Designing a minibinder against a putative gamma-glutamylcyclotransferase from Arthrodermataceae

Target sequence: MENLPPEIIKKKLEKRSHMANFFAMIPEGWQPPPQRALSPGEENIGMPGYFRKHYIFFYGTLMNKDVLAKVLDLSPDDKKLKLRPAQIAGYHTRFWGSYPALLDGPQLDSHVDGMAYEALSQQEVDRLSAYETDRYILRNCMIKFLDIEDAENRMVIGETFLWNGSPQELTTQR

Starting binder sequence: MSSGMTFTEKEEEIMMIFYALHVRAEYSGDDRYIIEMIEYFAEQLGSLSDEERRKLGPFLIALIYRYLLSR

The two are predicted to dock like this:
Amino acid sequence: MENLPPEIIKKKLEKRSHMANFFAMIPEGWQPPPQRALSPGEENIGMPGYFRKHYIFFYGTLMNKDVLAKVLDLSPDDKKLKLRPAQIAGYHTRFWGSYPALLDGPQLDSHVDGMAYEALSQQEVDRLSAYETDRYILRNCMIKFLDIEDAENRMVIGETFLWNGSPQELTTQR
Amino acid sequence: MSSGMTFTEKEEEIMMIFYALHVRAEYSGDDRYIIEMIEYFAEQLGSLSDEERRKLGPFLIALIYRYLLSR
């Protein structure tokens, strides 16, 4: 059984006294949503042995179409190389030498502007990961597209590359 | 989400921030990021309309529940 009643949720969190405000916000009779994604495609992003096309947010060298084309083994003129202006929030940038490195938190109102690319196969994701090396790791993120005025369709769950090395390797300026 | 309605820019920003904290909580196993999300929402309540609170509350709760199931 994957649905938990509110009283069991309270029991799991009861030793955290600051959670009282959260419990006040839960309507009586509220049930958690099923284990479906909160947005289309979310539940399968990064799942082993299963691929579904999804956006990856870029904030560094992969925003350059020539670099991206080389990494994906595509012609620079390939129409598949569509980059969409986009933004994420709850992250901040440091630098590994001249390369930007994305870190989550702690400044909640921080924004990072970049470009989003729709990965069409696991091979594309693997090529991008190899280019970034193990110093970066893919993590899910919520991406806001900046090329759409219709707010109903401009938010998606995708992935971005977070720094995966020591924070002491990073600087605040390039 | 319960419907495909339009989100304000403030709602979008809050949703992005909630999601970032949720992901960090999941991969670190650290409850403090869930607590930070709730504290952030509480700080926003005075500036949110009743409709905005109605839309954001279920989203916040869904993320907390997903985290609890992952532990």

All structures and outcomes described here are computed predictions, and none comes from an experiment.

The first round makes the change F59V in the binder's third helix, where the phenylalanine rests against target M142. This is predicted to diminish binding. The valine makes no lasting contact with the target, probably because it is too short to reach the methionine.

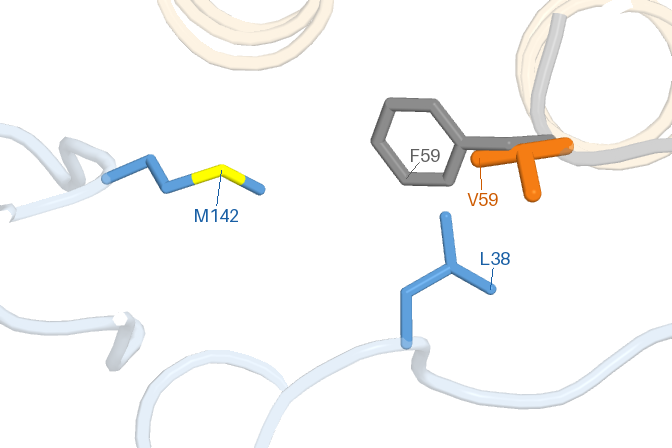
F59V near target L38 and M142, with the old side chain gray, the new one orange and target residues blue. Here and below, any dashes link polar atoms that lie close in one sampled model; the description keeps to bonds found in a majority of the models.

Round two combines G4K, R24Q and L63V. In the starting design, loop residue G4 grazes target E152, first-helix R24 forms a salt bridge with target D104, and third-helix L63 brushes target L38. The variant is expected to be a much weaker binder. Q24 still touches D104 but cannot pair charges with it, and binder Y27 loses its hydrogen bond to the same aspartate. That loosening is a plausible cause, though the other changes may contribute.

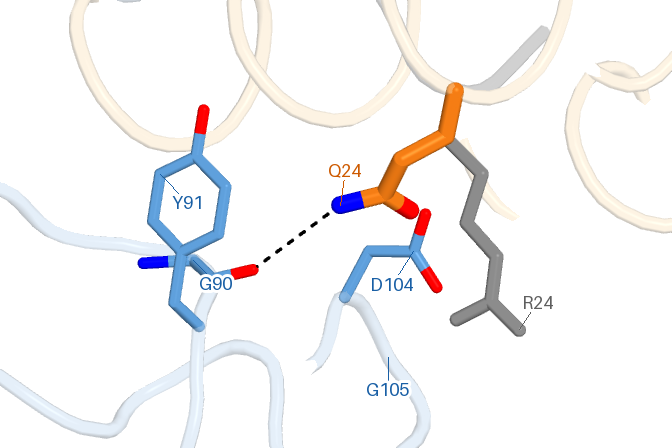
R24Q with target G90, Y91, D104 and G105.

Round three tests M16G. This first-helix methionine lies across the target's strands, against I88, A89, M142, K144 and M155. Binding is predicted to diminish sharply. Glycine only skims A89 and M142, and the binder shifts position. Removing the side chain likely leaves a hollow in a largely nonpolar patch, and glycine may also destabilize the helix.

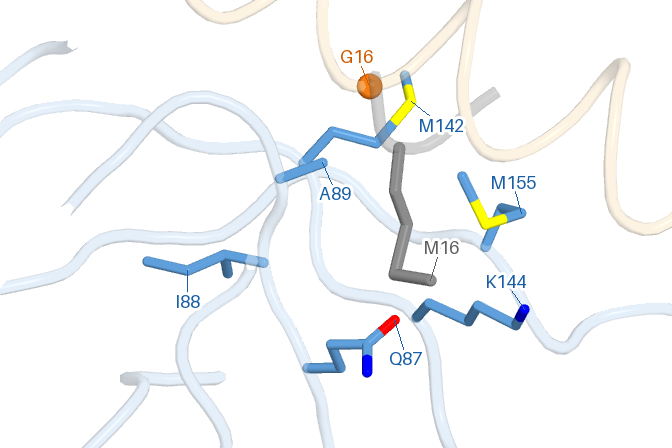
M16G with target Q87, I88, A89, M142, K144 and M155.

Round four brings Y27R, farther along the first helix, where the tyrosine hydrogen-bonds to target D104 and leans on target R139. The change is predicted to boost binding, and this variant becomes the current lead. R27 forms a salt bridge with D104, joining binder R24 there, and still lies against R139. The added charge pair seems to outweigh repulsion from that arginine. Elsewhere, binder E13 gains a hydrogen bond to target H111.

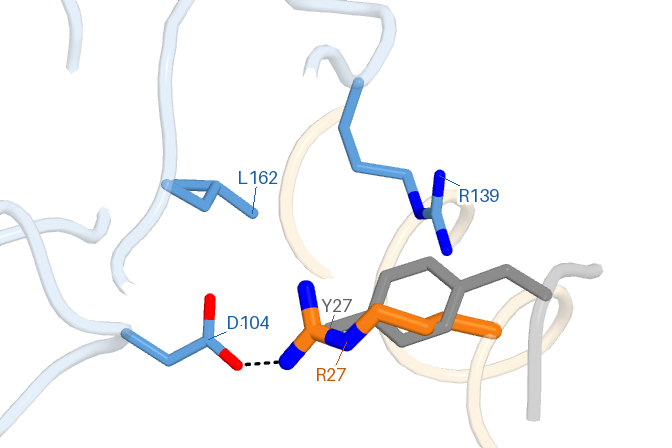
Y27R with target D104, R139 and L162.

I17E, R24T and L63M come together in round five. In the current lead, first-helix I17 touches target L108 and D109, R24 pairs with D104 and hydrogen-bonds to the backbone of target G90, and L63 has no consistent contact. A far weaker binder is expected, with no reliable placement on the target. Putting an acid beside D109 and removing the arginine could each be responsible.

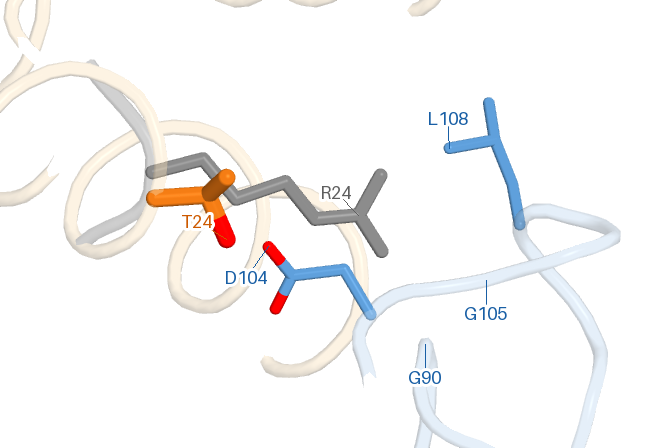
R24T, overlaid on the earlier design's pose, with target G90, D104, G105 and L108.

Round six tries E36F in the second helix, where the glutamate lies against target L108. The change is predicted to diminish binding greatly. The phenylalanine finds no stable partner, and binder M15 loses touch with target M155. These modest losses do not readily explain so large an effect.

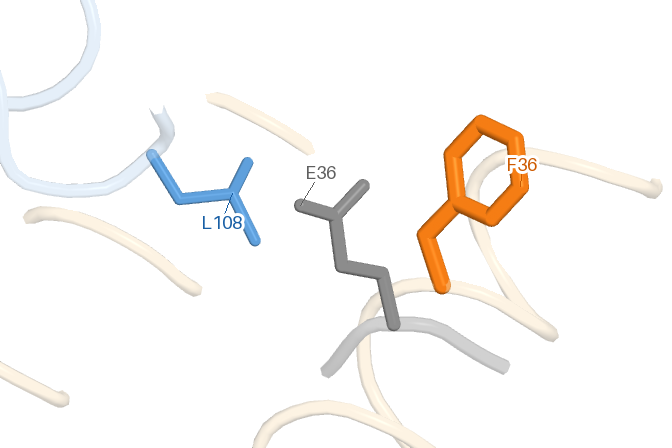
E36F with target L108.

Round seven joins M16F, R24Y and L69N. M16 covers the patch around target M142, R24 holds target D104 and G90, and third-helix L69 lightly touches target M1, L4 and Q35. This combination is expected to be a much weaker binder, and its position on the target is uncertain. Rigid rings may fit poorly where flexible chains sat, but the three effects cannot be separated.

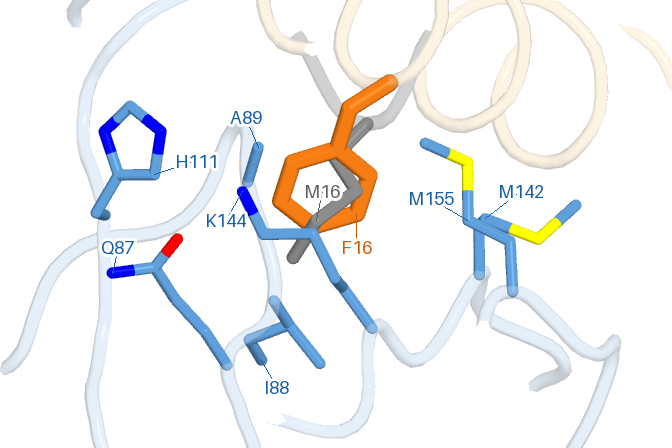
M16F with target Q87, I88, A89, H111, M142, K144 and M155.

In round eight the changes are I35F, P58Y and Y67F. Second-helix I35 has no regular target contact, while in the third helix P58 grazes target W30 and P33, and Y67 grazes target R16. Predicted binding stays about level, so the current lead stands. F35 now meets target H18 and M19, Y58 rests on W30, and F67 has no lasting contact. The added aromatic packing apparently brings no net benefit.

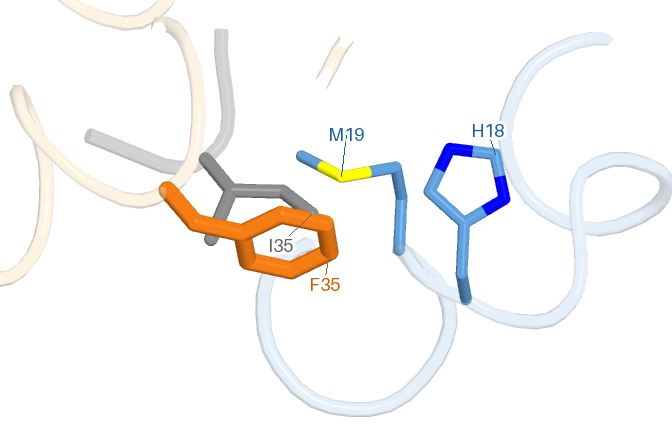
I35F with target H18 and M19.

Round nine tests I17F, replacing the isoleucine that sits against target L108 and D109. The prediction is for greatly diminished binding. The ring reaches target G90, Q107 and L108, but binder L21 loses its contact with L108, as does binder M15 with target M155. The bulkier side chain probably crowds out neighboring packing.

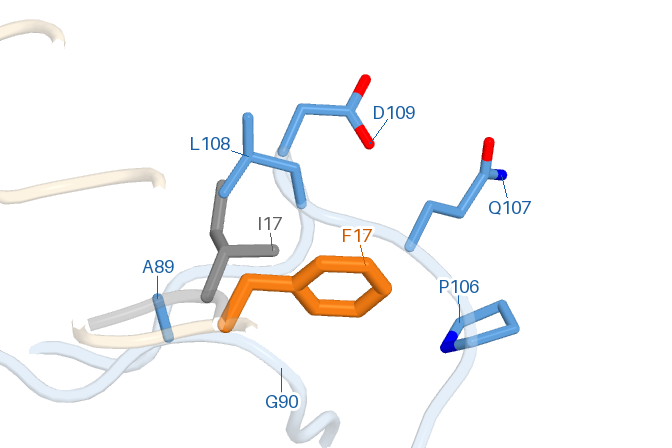
I17F with target A89, G90, P106, Q107, L108 and D109.

Round ten alters the first helix with E13K, Y19H and R24Y. E13 hydrogen-bonds to target H111, Y19 lies along target N140, C141, M142 and I157, and R24 engages D104 and G90. The result is expected to be a far weaker binder. The binder shifts, and although H19 keeps the tyrosine's neighbors, K13 loses the bond to H111 and Y24 merely rests against target D104 and G105. The missing polar interactions are likely culprits, in unknown shares.

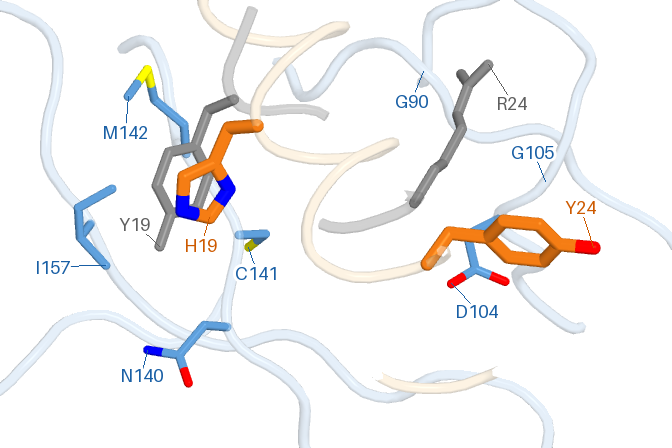
Y19H and R24Y with target G90, D104, G105, N140, C141, M142 and I157.

Round eleven makes the change M16R, at the methionine spanning target I88, A89, M142, K144 and M155. It is predicted to diminish binding, though less severely than glycine did. Arginine keeps most of those contacts and hydrogen-bonds to target Q87, but brings a positive charge close to K144. Its long chain seems to stand in partly for methionine, while its charge suits the site poorly.

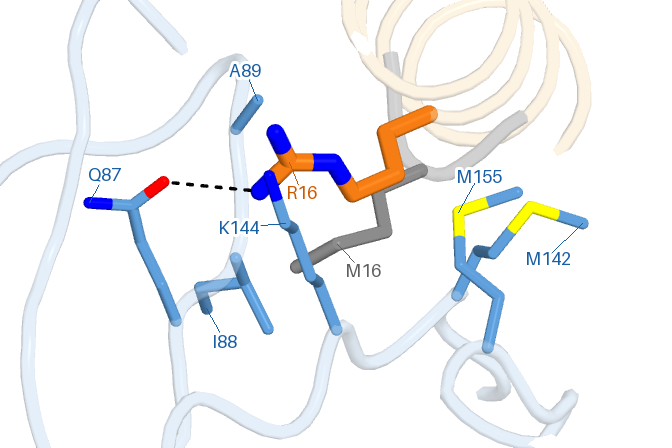
M16R with target Q87, I88, A89, M142, K144 and M155.

Round twelve groups M16D, R24Q and L68E. Besides M16 on its patch and R24 at target D104, this involves third-helix L68, which lies against target L13 and R16. The variant is expected to be a much weaker binder, and no dependable arrangement of the complex emerges. Swapping two nonpolar contact residues for acids while removing a salt bridge offers several possible causes.

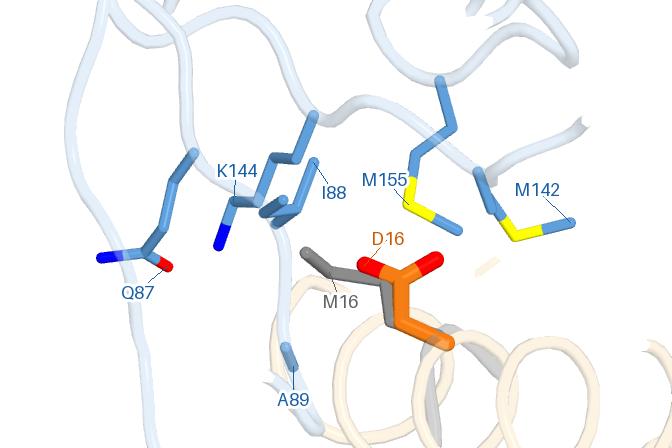
M16D, overlaid on the earlier design's pose, with target Q87, I88, A89, M142, K144 and M155.

Round thirteen combines H22Y and V23A in the first helix with G46P in the second. Only V23 has a consistent contact, with target N140. Together they are predicted to boost binding, and all three pass into the current lead. Y22 and P46 make no sustained target contact, A23 just brushes target Y91 and N140, and binder R27 now reaches target L162. The smaller alanine may let the helix settle, or the others may steady the fold, but no change can be credited alone.

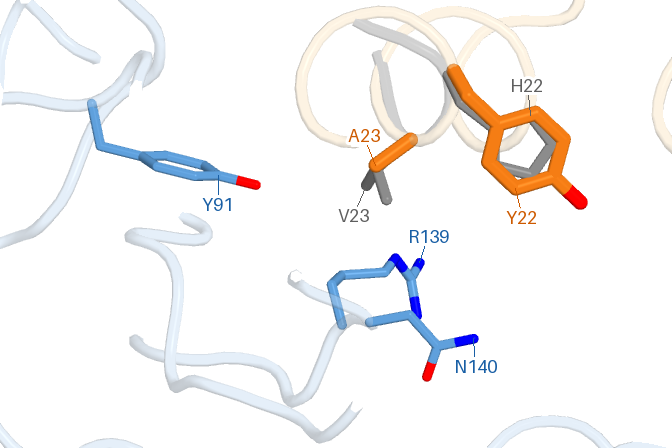
V23A and H22Y with target Y91, R139 and N140.

Round fourteen tries G4N in the binder's opening loop, where glycine skims target E152 and N153. Binding is predicted to be essentially unchanged, and the glycine stays. The asparagine holds no contact with the target, suggesting that this position contributes little.

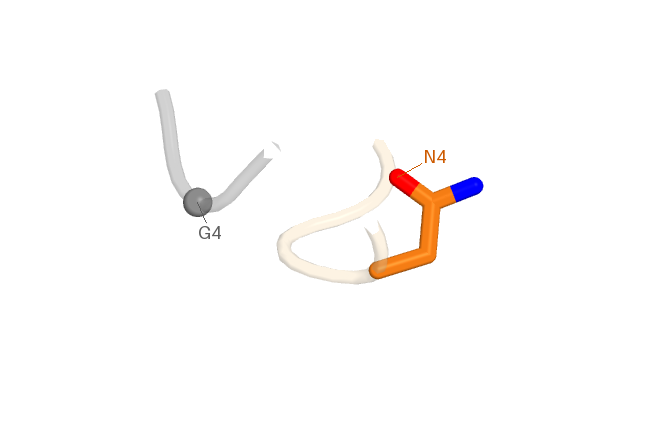
G4N, with the old binder overlaid on the new pose and no target residue near enough to draw.

Round fifteen makes the change R24L, at the arginine bonded to target D104 and the backbone of G90. A much weaker binder is expected. Leucine still touches D104 but can form neither polar interaction, and binder R27 loses its contact with target L162. With R24 replaced on its own, this is the clearest sign that its charged tip matters.

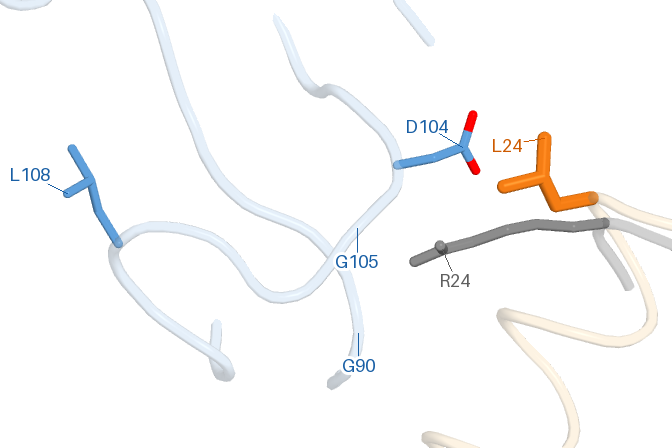
R24L with target G90, D104, G105 and L108.

The best design overall comes from round thirteen and carries H22Y, V23A, Y27R and G46P. It is expected to be a stronger binder than the starting design, and its interface is modelled with confidence.

Final binder sequence: MSSGMTFTEKEEEIMMIFYALYARAERSGDDRYIIEMIEYFAEQLPSLSDEERRKLGPFLIALIYRYLLSR

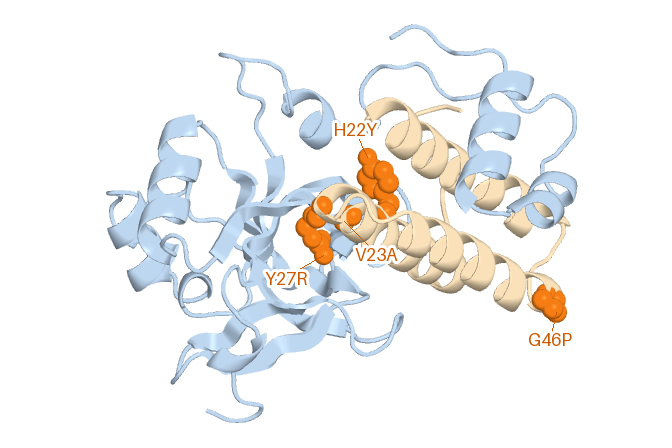
The final complex, with the target pale blue, the binder pale orange and side chains that differ from the start as orange spheres.

The predictions favor a first helix with arginines at binder positions 24 and 27, both paired with target D104. They also favor flexible, uncharged methionine at 16 against target A89, M142, K144 and M155, compact isoleucine at 17 beside target L108, and phenylalanine at 59 reaching M142. Binder E12 pairs with target K144 and R154, and binder I38, F41 and I61 meet target F22, though these positions are untested. The changes at 22, 23 and 46 are best kept as a set.

The predictions argue against replacing R24, putting glycine or a charge at 16, introducing phenylalanine at 17 or 36, or shrinking F59. Extra aromatic contacts at 35 and 58, tested only in combination, bring no predicted gain in binding.